Biochemist: The target is the cyanophage baseplate Pam3 plug gp18 domain-containing protein from Commensalibacter: MQLIQISPIEAQQFILTLEGMDYRFRLLDRGNVGVFLDVYYGAVPLLTGILCLDRVRLIRSAYLEFPGDLMFVDQQGFNHPSYKDFGNRYLLYYLESGIDDGIGI

The starting nanobody, numbered sequentially, is: EVQLVESGGGLVQPGGSLRLSCAASGFTFSSNNNIGWVRRAPGKGEELVAYLELADGFTWYADSVKGRFTISADISKNTAYLQMNSLRVEDTAVYYCARYDSYQYDDDYHIYWGQGTLVTVSS

Here is the predicted structure of the unmutated complex.
């Protein structure tokens, strides 16, 4: 598992280069509605509006060609992430393909 | 023009059931779109109560409705549903169908909302 650095702000984007390909992610906190992730390749939306839940893999089987997966983990309990504690309490991990995280639901 | 139209709300007694529908037009639901039901009760903010990922059928429910509400979709009818069972007075709210869509690269994020449908649970 690799930690993805994210900032405690309501909206952000980041890029991960995975197997030589650049994937763009948008992370948006919609308050009481939840935190959502979008995944792009170039201009192409691959998955949008993914609800971020504690210890739940974000991609799973929704896009089989994605190399690995992502997951938020609450370091202080089992609460779903919110922006004020991104990168401290709510950590975002990249899970390499075929890894057993021992955490996923 | 992208539109979501909710229907099926009304007045119901506690313990009753309602089925809400969300008909989409101007776009077709696809596996890269996810659907939510959001409610706004009087004097309260928005609450996501149900969520469905079209790609793999993953669902999530808020603790307040878990076991009582069921989200589903019929892609062939371009329609999403919320089956609400064992309704309680605290379920009284305007219910909105929500679809997350980020077709634009700029900082504008699009969640498409319908007009809402009122559910009143009262004896």
């Amino acid at each position: 598992m690799q930690l993805i650095q994210i900032s405690p702000i309501e909206a952000q984007q980041f890029i991960l280069t995975l197997e030589g390909m650049d994937y763009r992610f948008r992370l948006l906190d919609r308050g009481n509605v939840g935190v959502f992730l979008d995944v792009y390749y170039g201009a192409v939306p691959l998955l949008t509006g993914i609800l971020c839940l504690d210890r739940v893999r974000l991609i799973r089987s929704a896009y089989l060609e994605f190399p690995g997966d992502l997951m938020f983990v609450d370091q202080q309990g089992f609460n779903h992430p919110s922006y004020k504690d991104f990168g401290n309490r709510y950590l975002l991990y990249y899970l390499e393909s075929g890894i057993d995280d021992g955490i996923g639901i | 023009e992208v539109q979501l139209v909710e229907s099926g709300g009304g007045l119901v007694q506690p313990g009753g059931s309602l089925r809400l529908s969300c008909a989409a037009s101007g776009f077709t639901f696809s596996s890269n779109n996810n659907i939510g039901w959001v409610r706004r009760a009087p004097g309260k903010g928005e609450e996501l109560v149900a969520y469905l990922e079209l790609a793999d059928g993953f669902t999530w429910y808020a603790d307040s409705v878990k076991g009582r509400f069921t989200i589903s979709a019929d892609i062939s009818k371009n329609t999403a549903y919320l089956q609400m069972n064992s309704l309680r007075v605290e379920d009284t709210a305007v219910y909105y169908c929500a679809r997350y869509d980020s077709y634009q690269y700029d900082d504008d994020y699009h969640i498409y909302w319908g007009q809402g449908t009122l559910v009143t649970v009262s004896s």

Structural biologist: All structures and binding effects here are computed, not measured, and may be mistaken.

Biochemist: In the binder, CDR2's F58 rests against target L53, V56 and R60, and CDR3's Y109 against target L28. Does F58V/Y109D reduce predicted affinity?

Structural biologist: Yes, sharply, and no reliable pose emerges. Losing both rings probably strips away packing, though neither substitution can be blamed alone. The starting design remains the incumbent.

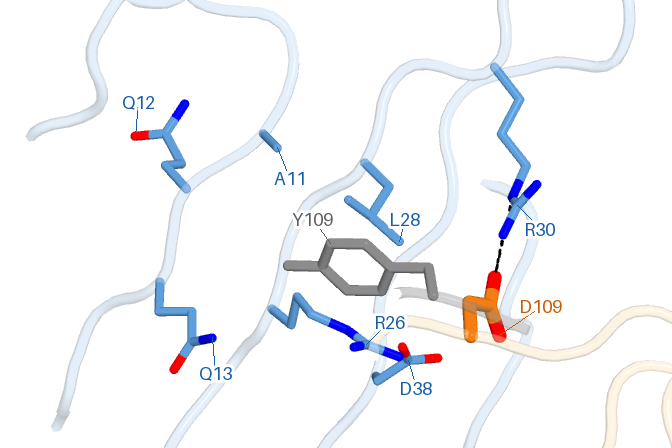
Y109D near target L28 and R30, with the old side chain gray, the new one orange and target residues blue. These views use one predicted model apiece and draw its polar contacts as dashes; a bond that most other predictions lack is treated as absent in the text.

Biochemist: Claim: F58E/Y109Q, making those same positions polar, binds better than the incumbent. Agree or disagree?

Structural biologist: Disagree; it is predicted to bind far worse and cannot be placed confidently. Polar side chains likely cover the target's leucines and valine poorly.

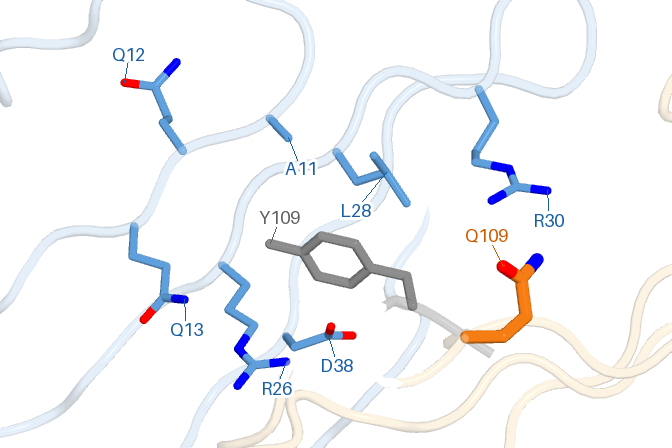
Y109Q overlaid on the earlier pose, near target L28 and R30.

Biochemist: CDR1's N34 hydrogen-bonds to the backbone of target T48 and G49. Would N34Q/F58Q be a stronger or weaker candidate?

Structural biologist: Much weaker, by prediction, with no dependable pose. Glutamine may be too long for those backbone bonds and too polar to replace F58.

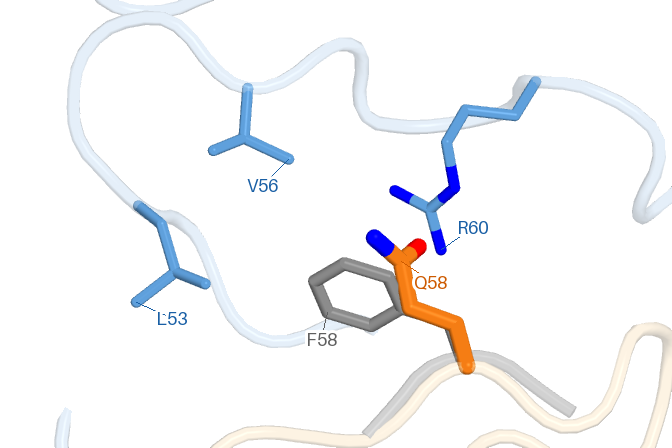
F58Q overlaid on the earlier pose, beside target L53, V56 and R60.

Biochemist: S31L/N34L replaces that asparagine and CDR1's S31, which has no consistent contact. Is binding preserved, improved or reduced?

Structural biologist: Greatly reduced in the model, with placement uncertain. Leucine's side chain cannot supply N34's hydrogen bonds, a plausible cause, although S31L may contribute.

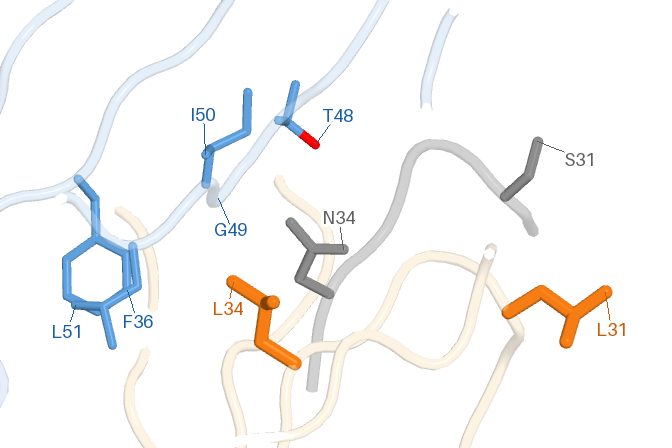
S31L/N34L near target T48, G49 and I50.

Biochemist: CDR3's S102 hydrogen-bonds to target D38, while Y109 leans on target L28. Would S102G/Y109N tighten or loosen the grip?

Structural biologist: Tighten it, the prediction says, so this mutant becomes the incumbent. G102's backbone bonds to target T48, and N109 has no regular partner. Glycine may let the loop settle differently, but the substitutions' effects cannot be separated.

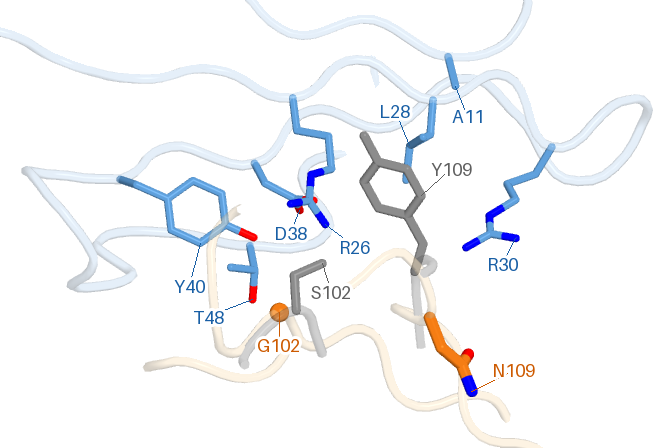
S102G/Y109N with target L28, D38 and T48.

Biochemist: In this incumbent's CDR3, Y100 lies against target F36 and G49, and I111 against target R30. Does Y100R/I111V reduce affinity?

Structural biologist: Yes, predicted affinity falls steeply, leaving no trustworthy pose. Arginine brings charge to an aromatic contact, and valine shortens the reach toward target R30; either could hurt.

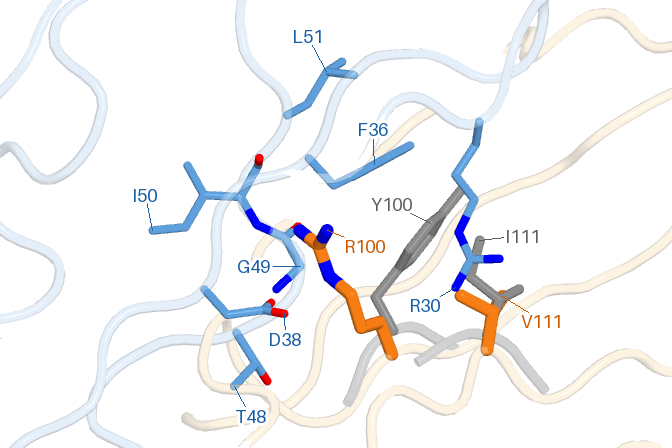
Y100R/I111V overlaid on the earlier pose, near target R30, F36 and G49.

Biochemist: Y100E/Y105R replaces the same ring and CDR3's Y105, whose backbone bonds to target R26. Suppose I claim it binds better.

Structural biologist: I disagree; modelled binding is worse. The pose shifts, R105 makes no lasting contact, and binder D56 leaves target A62. E100 still meets target G49 but sits near target D38, so like charges probably repel.

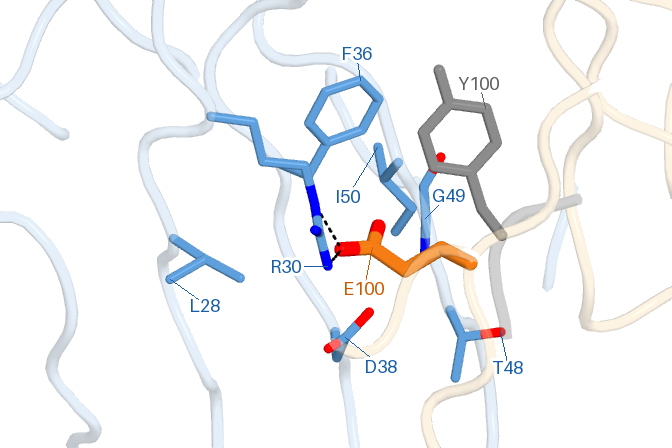
Y100E near target F36, D38 and G49.

Biochemist: The backbone of CDR3's D107, like Y105's, bonds to target R26. Is Y105N/D107S a stronger or weaker candidate?

Structural biologist: Neither; it is predicted to be about equivalent, and the incumbent stays. N105 meets target T17 and S107 has no stable partner. The pose is different, however, so this hardly shows that the original contacts are dispensable.

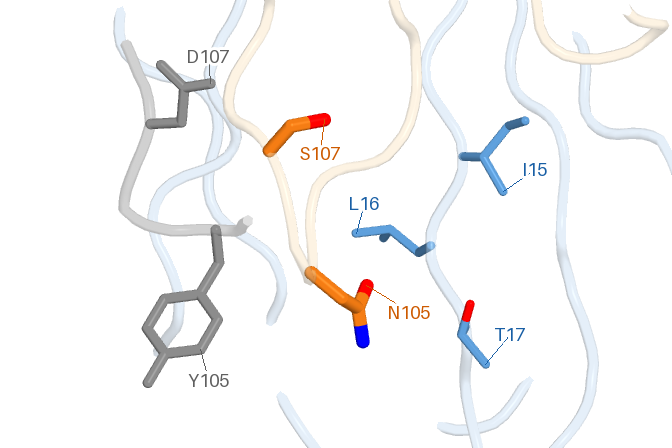
Y105N/D107S near target I15, L16 and T17, with the old binder overlaid on the new pose.

Biochemist: CDR1's N32 now only grazes target L46 and T48, while F58 covers its hydrophobic patch. Is binding preserved, improved or reduced following N32D/F58V?

Structural biologist: Heavily reduced, as computed, without a convincing pose. Every mutant replacing F58 fares badly, suggesting its ring matters, though each carries another substitution.

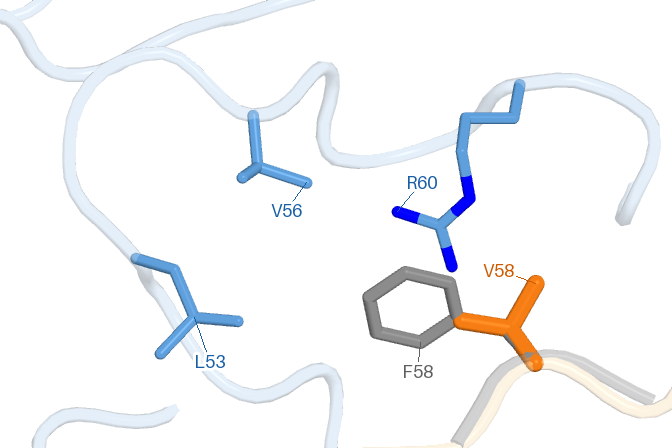
F58V overlaid on the earlier pose, beside target L53, V56 and R60.

Biochemist: CDR2's Y51 bonds to the backbone of target G49 and L51 and presses against that leucine; I111 meets target R30. Would Y51L/I111G tighten or loosen the grip?

Structural biologist: Loosen it greatly, in the prediction. The new leucine still touches target L51 but lacks the hydrogen bonds, and G111 loses contact; both losses probably matter. Binder N109 gains a backbone bond to target R30, while Y105 loses its bond to target R26.

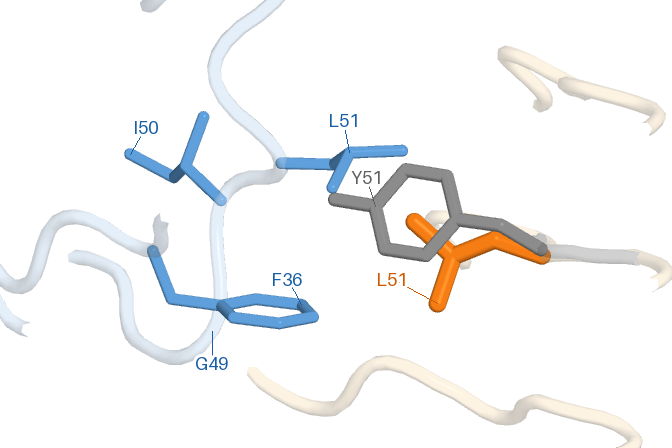
Binder substitution Y51L beside target G49, I50 and L51.

Biochemist: CDR2's D56 forms a salt bridge with target R60 and touches target A62; CDR3's D108 bonds through its backbone to target R30. Does D56L/D108E reduce affinity?

Structural biologist: Yes, predicted affinity drops. L56 merely rests on target R60, E108 skims target L28 and R30, and binder A55 leaves target A62. The missing charge pair is one likely cost.

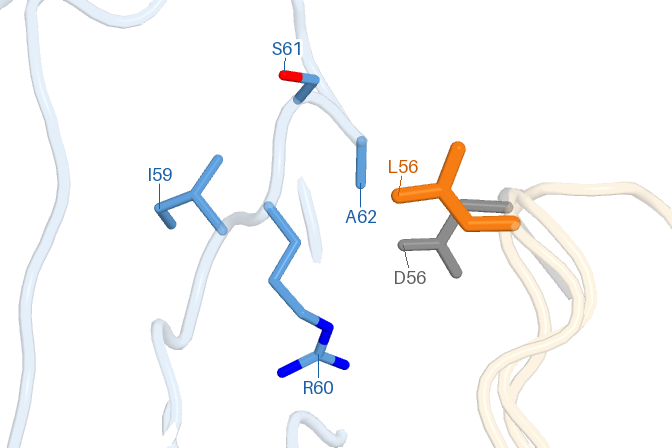
D56L beside target R60, S61 and A62.

Biochemist: D56Q/Y100W alters that salt bridge and the ring against target F36 and G49. Claim: it binds better. Agree?

Structural biologist: Disagree; predicted binding is about equal, so the incumbent stands. Q56 keeps only target A62, while W100 contacts target V33, F36 and L51 and bonds to target G49's backbone. The pose shifts: binder W60, Q104 and N109 gain contacts as N34 and L48 lose some. The larger ring may offset the lost bridge.

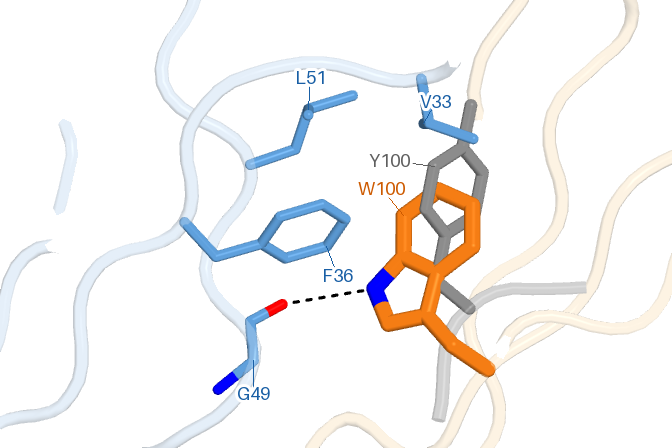
Y100W with target V33, F36, G49 and L51, the old binder overlaid on the new pose.

Biochemist: In CDR3, the backbones of G102 and Q104 bond to target T48 and R26, respectively. Would G102L/Q104Y be stronger or weaker?

Structural biologist: Far weaker, the model suggests, with no credible pose. Bulkier side chains may keep the loop's backbone from approaching the target.

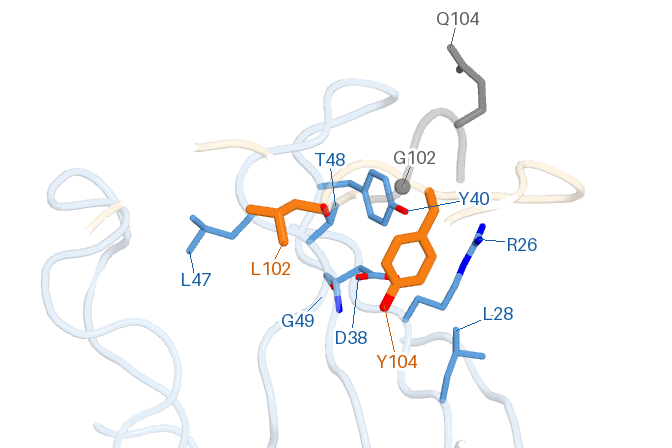
G102L/Q104Y overlaid on the earlier pose, near target R26, Y40 and T48.

Biochemist: G102L/Y105S also replaces residues whose backbones bond to target T48 and R26. Is binding preserved, improved or reduced?

Structural biologist: Severely reduced, by prediction. In a different pose, L102 contacts target Q13, F14 and I15, pairing backbones with the last, and S105 has no consistent partner. Both leucine mutants suggest that the original site has little room at position 102.

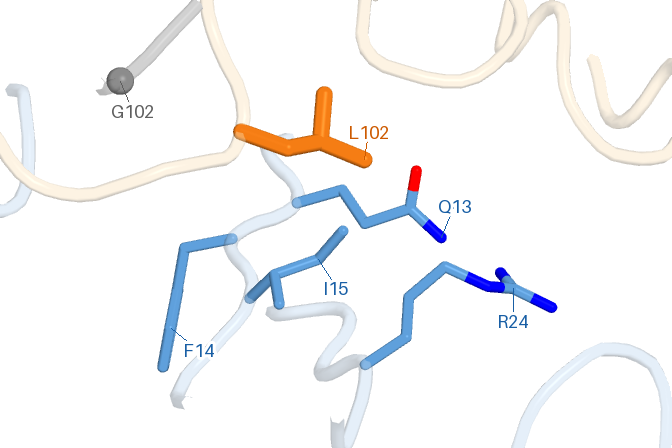
G102L near target Q13, F14 and I15, with the old binder overlaid on the new pose.

Biochemist: CDR2's E53 forms a salt bridge with target R60, and CDR3's Y103 brushes target Y40 and P45. Would E53N/Y103G tighten or loosen the grip?

Structural biologist: Tighten it, as modelled, making this the incumbent. N53 only grazes target L47 and R60, but G103's backbone bonds to target Y40, and binder N109 now meets target L28 and bonds to target R30. A more flexible loop may outweigh the lost bridge, though neither substitution is tested alone.

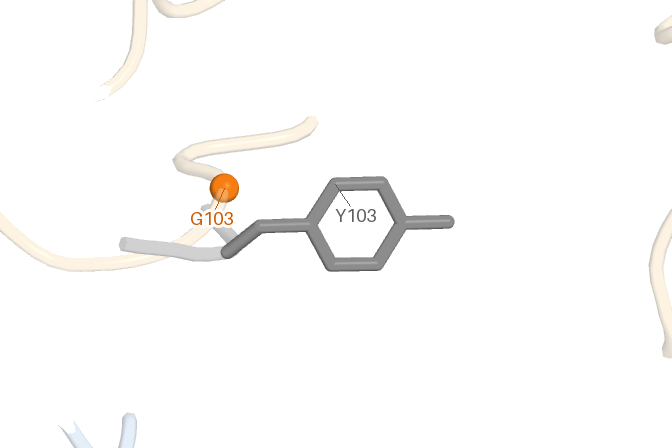
Y103G, with no target residue close enough to be drawn.

Biochemist: Binder D56 still pairs with target R60 and touches target S61 and A62; Q104 now skims target R26, Y40 and A43. Does D56I/Q104D reduce affinity?

Structural biologist: Yes, computed affinity falls. I56 lies against target R60 and A62 without a salt bridge, D104 stays peripheral, and binder A55 loses target A62. As with D56L, hydrophobic contact seems a poor exchange for the charge pair.

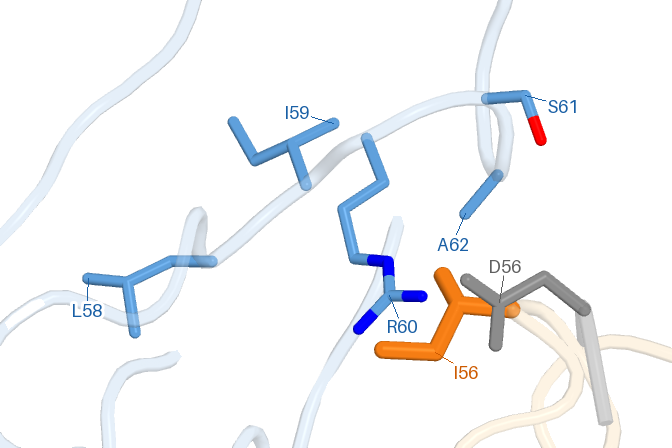
D56I beside target R60, S61 and A62.

Biochemist: Which design ranks best overall?

Structural biologist: E53N/S102G/Y103G/Y109N, predicted to bind far better than the start, with a confidently modelled interface: EVQLVESGGGLVQPGGSLRLSCAASGFTFSSNNNIGWVRRAPGKGEELVAYLNLADGFTWYADSVKGRFTISADISKNTAYLQMNSLRVEDTAVYYCARYDGGQYDDDNHIYWGQGTLVTVSS

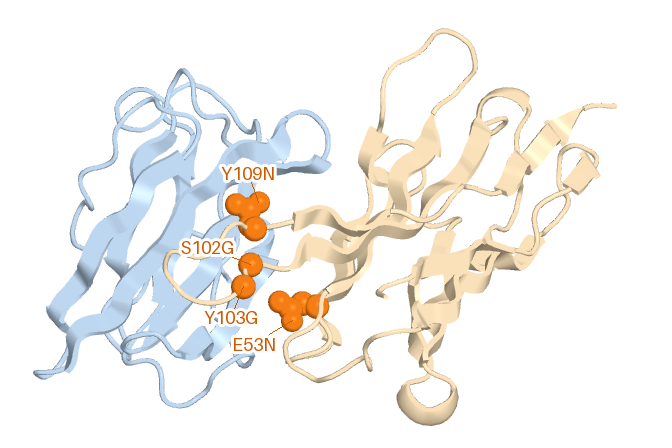
The whole final complex, target pale blue and binder pale orange, with side chains that differ from the start as orange spheres.

Biochemist: What does this target want from a binder?

Structural biologist: The predictions favor aromatic cover for its hydrophobic surface: binder F58 on target L53 and V56, W60 on target L51 and L53, and Y100 on target L28 and F36. Binder L48, I111 and W113 add nonpolar contact with target V33. They also favor well-placed polar groups, with N34 and Y51 bonding to the target backbone around G49, and an acidic D56 facing target R60.

In CDR3, they favor glycines at 102 and 103, whose backbones reach target Y40, alongside Y105 bonding to target Q13 and N109 to target R30. Because the substitutions come in pairs, individual roles remain inferences. Still, the predictions argue against small or polar residues at binder position 58, charge at 100, bulk at 102, aliphatic residues at 56, and giving up the hydrogen bonds at 34 and 51.